Interviewer: A glutamate on one of the target's helices sits against the nanobody's CDR2 loop. The target is an XRE-family helix-turn-helix transcriptional regulator from Lactococcus lactis, and both chains are numbered sequentially, without an antibody scheme.

Target sequence: MSNDKFYYRLKMLCDNAGKSINEVEKELNYPRNALHNYKEGRTPSGLRLVELSEFFSVSPEYLLGLTDTKIKVKSNNSTELQRIINRIRIDVRELEKYLK

Starting nanobody: QVQLVESGGGLVQAGGSLRLSCAASGIISDIMKMGWYRQAPGKERELVAGIGLLFGTTYYADSVKGRFTISRDNAKNTVYLQMNSLKPEDTAVYYCAAYKYGSNIPGYWGQGTQVTVSS

Computed backbone of the complex, before any changes:
């Protein structure tokens, strides 16, 4: 299943950061055109999605165009990083089911 | 509500190494990634390296790839920048930065630490 919204959202995030797609590829040490090729409508792998989520400080859902709202993960102070990591893993698995 | 304190700057000869540290305190759960920027005299502040706090995704400016390594100690809420094979053009004030969720503009900055590389 194609996801045309992913590339448009990716491009917008790059523009907002003042960076080209190529600059982001270099910074993340991705092969040339690894991100540019998403303009064909391909969906990213789960790993690629979480790496970009961290790089741009946005949720995987936002990257995929499933929401217009960047998700702020509410903290409750104990082991919060581990809880956040687990939540993102679950969200990626759920999104991958949606994308298949 | 996040404070960033850098350390480890100094004077070093070309080809040498330095290790910068940035300790974060306060409401750490508000930040998603941390990184290093640098500013040489007469130049704009530029990205050096960054690391995600959740998955450890690292990214680097092209000018430092292969020479600098960013890492994190989760237990100490500290990120490190190992700088090897230093060149005179690496001379700058190095700033630690942290990003809130939903922003690709740093929300928090350290005071900066001077790195000077002599030839």
């Amino acid at each position: 299943m194609s996801n045309d919204k992913f590339y448009y959202r990716l491009k917008m995030l790059c523009d907002n950061a003042g960076k080209s797609i190529n600059e982001v590829e270099k910074e993340l040490n991705y092969p040339r055109n690894a991100l540019h090729n998403y303009k064909e409508g391909r969906t990213p792998s789960g790993l690629r999605l979480v790496e970009l989520s961290e790089f741009f400080s946005v949720s995987p859902e936002y990257l995929l165009g499933l929401t217009d709202t960047k998700i702020k993960v509410k903290s409750n102070n104990s082991t919060e990083l581990q809880r956040i990591i687990n939540r993102i893993r679950i969200d990626v698995r759920e999104l991958e089911k949606y994308l298949k | 509500q996040v404070q960033l304190v850098e350390s480890g700057g100094g004077l070093v000869q070309a080809g040498g190494s330095l290790r910068l540290s940035c300790a974060a305190s306060g409401i750490i759960s508000d930040i998603m990634k941390m990184g290093w920027y640098r500013q040489a005299p007469g130049k704009e502040r530029e990205l050096v390296a960054g690391i995600g706090l959740l998955f450890g995704t690292t990214y680097y400016a092209d000018s430092v790839k292969g020479r600098f390594t960013i890492s994190r100690d989760n237990a100490k809420n500290t990120v490190y920048l190992q700088m090897n094979s230093l060149k005179p053009e690496d001379t700058a004030v190095y700033y630690c930065a942290a990003y809130k969720y939903g922003s690709n503009i740093p929300g928090y900055w350290g005071q900066g630490t001077q790195v000077t590389v002599s030839s």

How does the binder meet that glutamate?

Designer: All structures and outcomes here are computed, not measured. The glutamate is target E54, and the backbone of binder residues 54 to 57 hydrogen-bonds to it. Nearby, binder Y59 lies against target E27, L28 and F55, while CDR3 meets target S57. Each variant is compared with its parent, the best design so far.

Interviewer: What does T57V do in CDR2?

Designer: It gives a poorer predicted binder. Binder T57 rests against target E51 and E54, bonding to E54 through both backbone and side chain. Valine has a similar shape but no hydroxyl, which may be the problem, though the variant cannot be placed reliably.

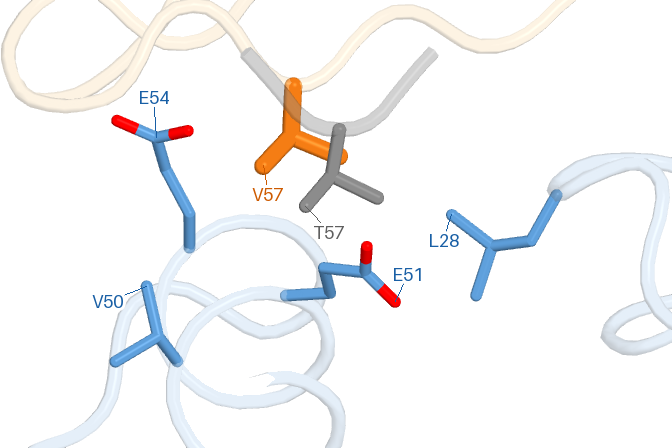
T57V near target L28, V50, E51 and E54, with the old side chain gray, the new one orange and target residues blue. Here and below, any dashes link polar atoms that lie close in one sampled model; some don't hold up in repeat predictions, and the text doesn't count them.

Interviewer: And Y101N, in CDR3?

Designer: That is expected to be a weaker binder. The tyrosine only grazes target S57, I71, K72 and I84, and the variant's placement is uncertain, so the contacts offer no explanation.

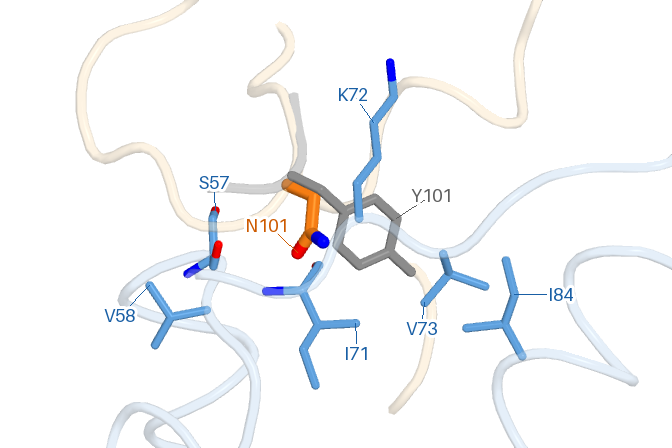
Y101N laid onto the earlier pose, with target S57, V58, I71, K72, V73 and I84.

Interviewer: What about L53H?

Designer: It is a poorer predicted binder, with no dependable pose. Binder L53 hardly reaches target E54. It may help shape CDR2, but that is conjecture.

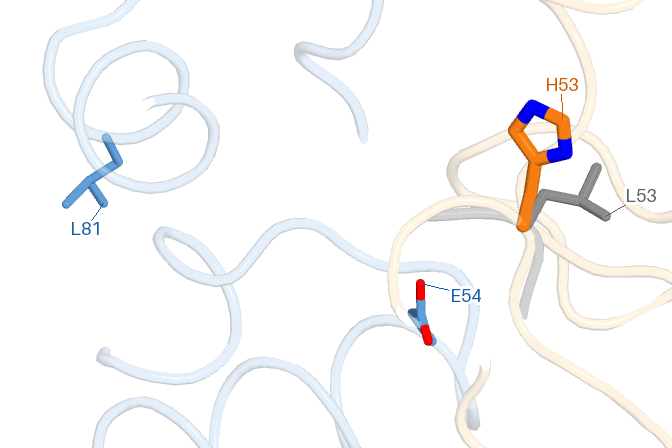
L53H with target E54 and L81.

Interviewer: How does Y59W/Y101N fare?

Designer: The pair is expected to be a stronger binder and becomes the parent. In CDR2, W59 covers the same target E27, L28 and F55 as the tyrosine, with a larger ring. N101 now lies against target V73 and bonds to its backbone. Binder K33 gains a hydrogen bond to target S57, while binder M32 loses touch with it. Since Y101N alone does worse, the tryptophan plausibly matters, but it never appears as a lone change.

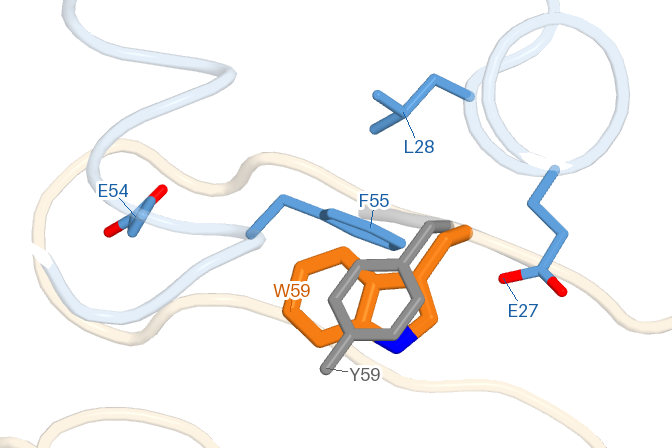
Y59W with target E27, L28, E54 and F55.

Interviewer: What happens with D30E in CDR1?

Designer: It is expected to bind about as well as the parent, which stays. The aspartate just brushes target K74 and S75, and the glutamate makes no lasting contact, so little seems at stake.

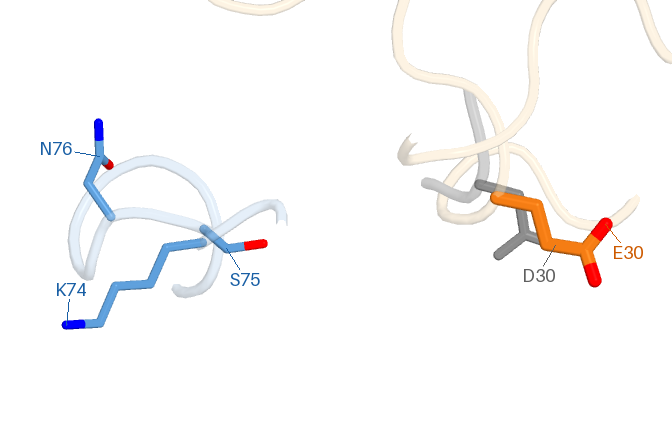
D30E with target K74, S75 and N76.

Interviewer: And T57R?

Designer: A much poorer predicted binder. Opposite charges might suggest a match with target E51 and E54, yet no reliable pose emerges. I infer that a long arginine cannot reproduce threonine's close fit and short hydrogen bond.

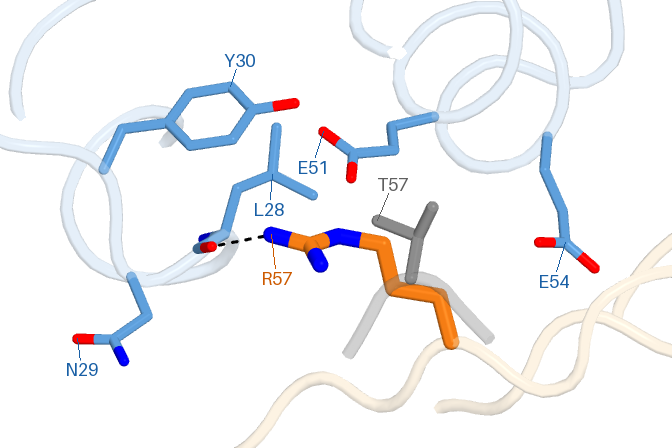
T57R with target L28, N29, Y30, E51 and E54.

Interviewer: What does N104R do in CDR3?

Designer: It is expected to be a weaker binder. Binder N104 lies against target F56 and bonds to its backbone and to S57. Arginine trades all that for contact with target N16. Binder W59 picks up target E54, but binder K33 loses its bond to S57. The compact amide seems a better match for these polar groups.

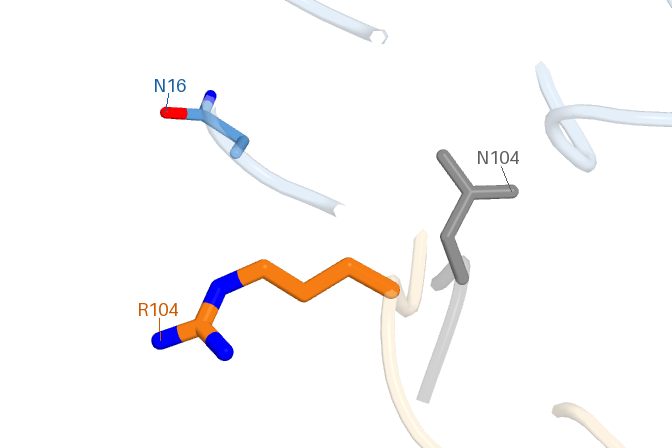
N104R with target N16, the old binder laid onto the new pose.

Interviewer: How about T57I?

Designer: The result is a far poorer predicted binder, with no trustworthy pose. Isoleucine keeps threonine's branching but adds bulk and has no hydroxyl for target E54, probably a bad combination between two carboxylates.

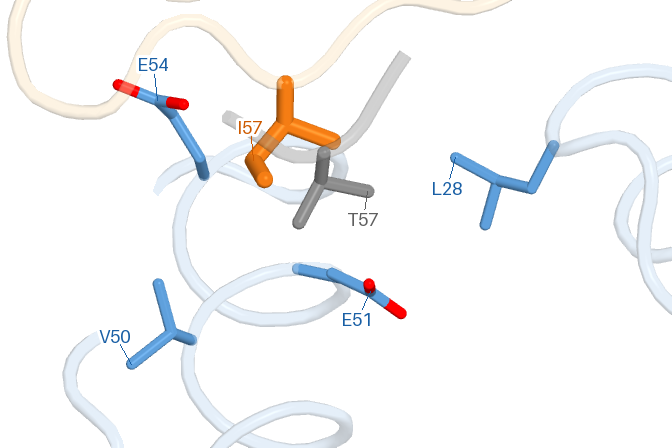
T57I with target L28, V50, E51 and E54.

Interviewer: And Y99N in CDR3?

Designer: This is a better predicted binder, and it is carried forward. The tyrosine has no stable target contact, and the asparagine only skims target S57. Elsewhere, binder M32, K33 and L47 settle against target S57, F55 and E27 respectively, although K33 loses its bond to S57. The benefit may be indirect, with a smaller residue letting the binder seat differently.

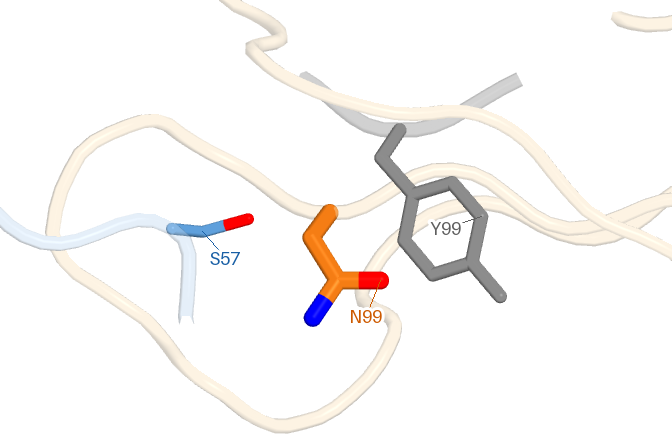
Y99N with target S57.

Interviewer: What comes of L54G in CDR2?

Designer: It is expected to be a stronger binder and takes over as parent. The leucine touches target I85 and I88 in the starting design, but by now offers only a backbone bond to target E54, which glycine keeps. Binder K33 and the K100 backbone gain contacts with target S57. Shedding an idle side chain may ease the fit.

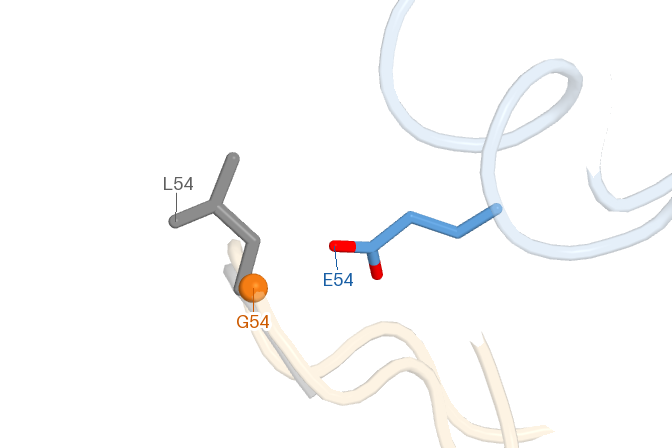
L54G with target E54.

Interviewer: What about T57V/N101I?

Designer: Together they make a much poorer predicted binder. V57 keeps the packing on target E51 and E54 and the backbone bond, but lacks the side-chain bond. N101, which in this parent lies against target I71 and K72 and bonds to the K72 backbone, becomes an isoleucine that merely touches K72. Binder K33, N99 and K100 also lose target S57. Both changes remove a hydrogen bond, and their shares of the loss cannot be separated.

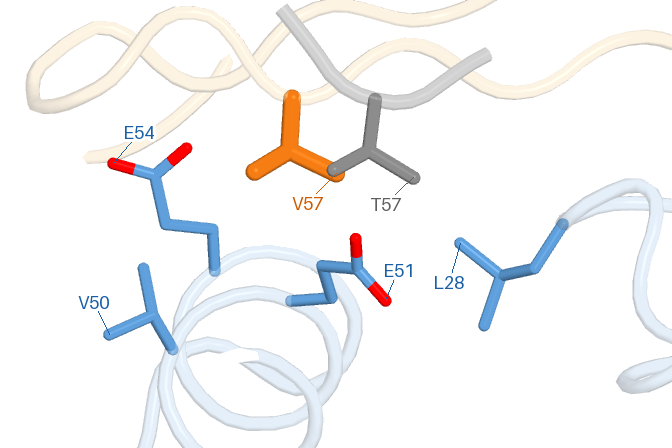
T57V with target L28, V50, E51 and E54.

Interviewer: And G54D?

Designer: That gives a better predicted binder and a new parent. Binder D54 retains the backbone bond to target E54 and adds a salt bridge to target K72, which apparently outweighs having a like charge near E54. New hydrogen bonds also join the binder I31 backbone to target K74, and binder N104 to target N16.

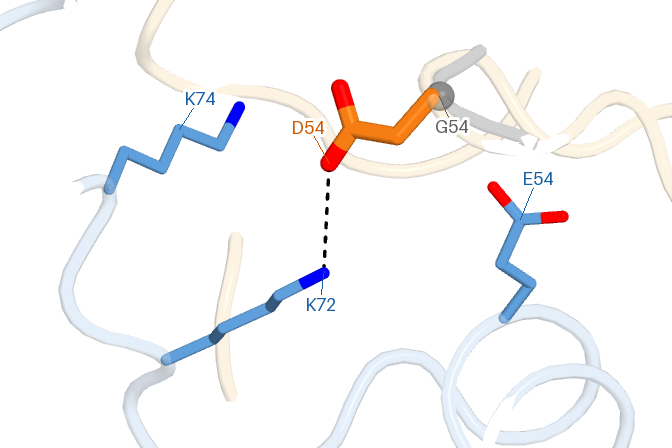
G54D with target E54, K72 and K74.

Interviewer: How does G102W/S103T turn out in CDR3?

Designer: It is expected to be a far weaker binder. Both original residues pair backbone to backbone with target S57, and both pairings vanish. The tryptophan spreads over target L13, N16, S57, V58, K70 and I71, while T103 makes no steady contact. Binder I31, M32 and L47 lose contacts too. Added packing seems unable to replace the backbone pairing, though either change could be responsible.

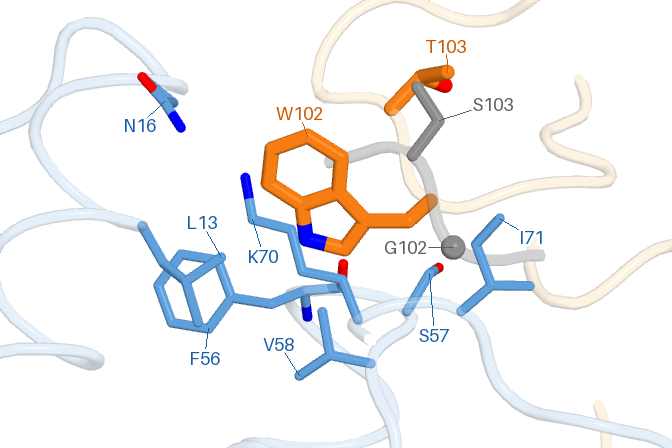
G102W/S103T with target L13, N16, F56, S57, V58, K70 and I71.

Interviewer: And G102Q on its own?

Designer: It too is a much poorer predicted binder. The backbone bond to target S57 goes, and glutamine only grazes F56, S57 and K70 to K72. The binder shifts, and its M32, K33 and L47 lose their packing. This suggests the loop needs glycine's small size or flexibility to lie so close.

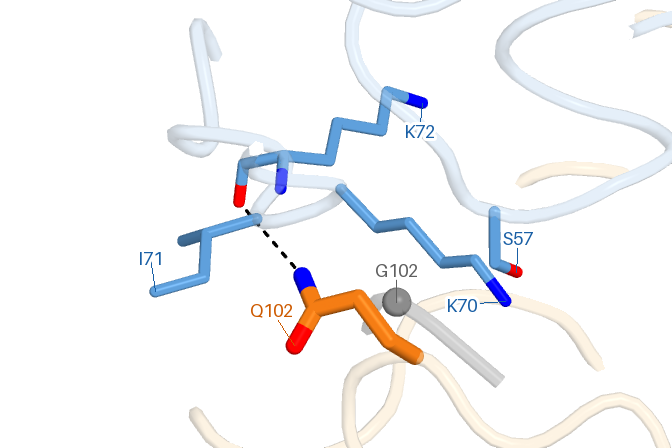
G102Q with target S57, K70, I71 and K72.

Interviewer: What does K33R do in CDR1?

Designer: Predicted binding is essentially unchanged, so lysine stays. Either basic side chain bonds to the backbone of target F55. Arginine gives up the packing there, and binder I31 loses its bond to target K74, at no evident cost.

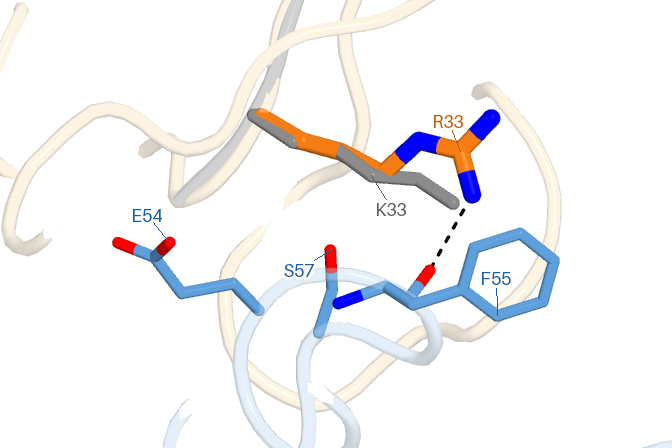
K33R with target E54, F55 and S57, the old binder laid onto the new pose.

Interviewer: And I31V?

Designer: It is neither a better nor a poorer predicted binder, and is not kept. Binder I31 reaches target K74 through its backbone, whereas valine has no persistent contact. That bond appears dispensable.

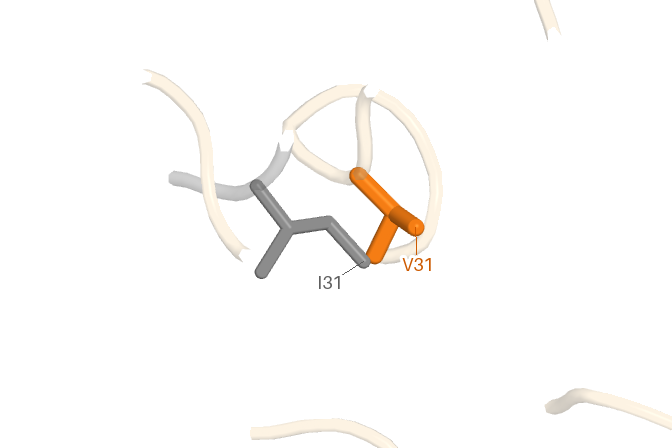
I31V, with no target residue close enough to draw.

Interviewer: What about N104F?

Designer: It is expected to be a weaker binder. In this parent, N104 lies against target L13 and F56 and bonds to N16 and the L13 backbone. Phenylalanine packs against target A17, K19, F55 and F56 but cannot make those bonds. Binder S103 also loses its pairing with the S57 backbone, though it still bonds to that residue. As with arginine, a larger side chain seems a poor substitute for the amide.

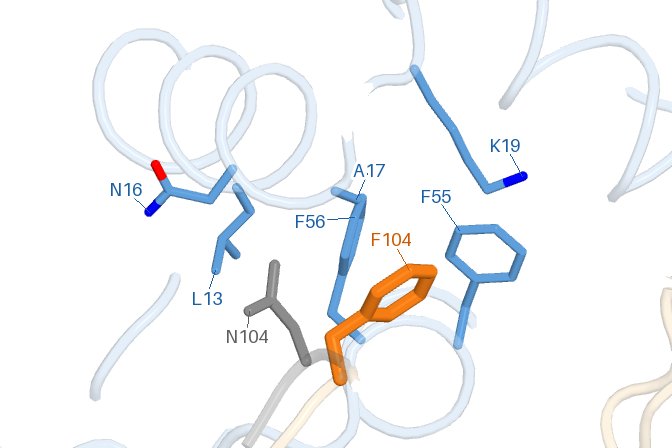
N104F with target L13, N16, A17, K19, F55 and F56.

Interviewer: Which design comes out best overall?

Designer: The one carrying L54D/Y59W/Y99N/Y101N. It is expected to be a much stronger binder than the start, and its interface is predicted with confidence.

Its sequence: QVQLVESGGGLVQAGGSLRLSCAASGIISDIMKMGWYRQAPGKERELVAGIGLDFGTTWYADSVKGRFTISRDNAKNTVYLQMNSLKPEDTAVYYCAANKNGSNIPGYWGQGTQVTVSS

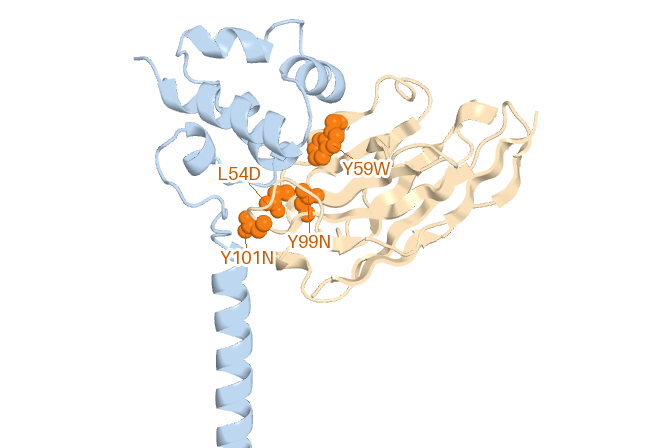
The whole final complex, with the target pale blue, the binder pale orange and side chains that differ from the start as orange spheres.

Interviewer: So what does this target want from a binder?

Designer: The predictions favor a CDR2 backbone that wraps target E54, with threonine at binder 57 adding its hydroxyl and aspartate at 54 reaching target K72. They favor an aromatic residue at 59 over target E27, L28 and F55, and a basic one at 33 for the target F55 backbone. Framework Y60 and K65 bond to the backbone of target E27 and K26, though no variant probes them.

In CDR3, they favor G102 and S103 paired with the target S57 backbone, and asparagines at 99 and 104, as well as at 101 when W59 is present. Binder positions 30 and 31 tolerate the conservative changes tried. The things to avoid are histidine at 53, hydrophobic or long side chains at 57, and bulk at 102 or 104, where extra contact comes at the expense of hydrogen bonds.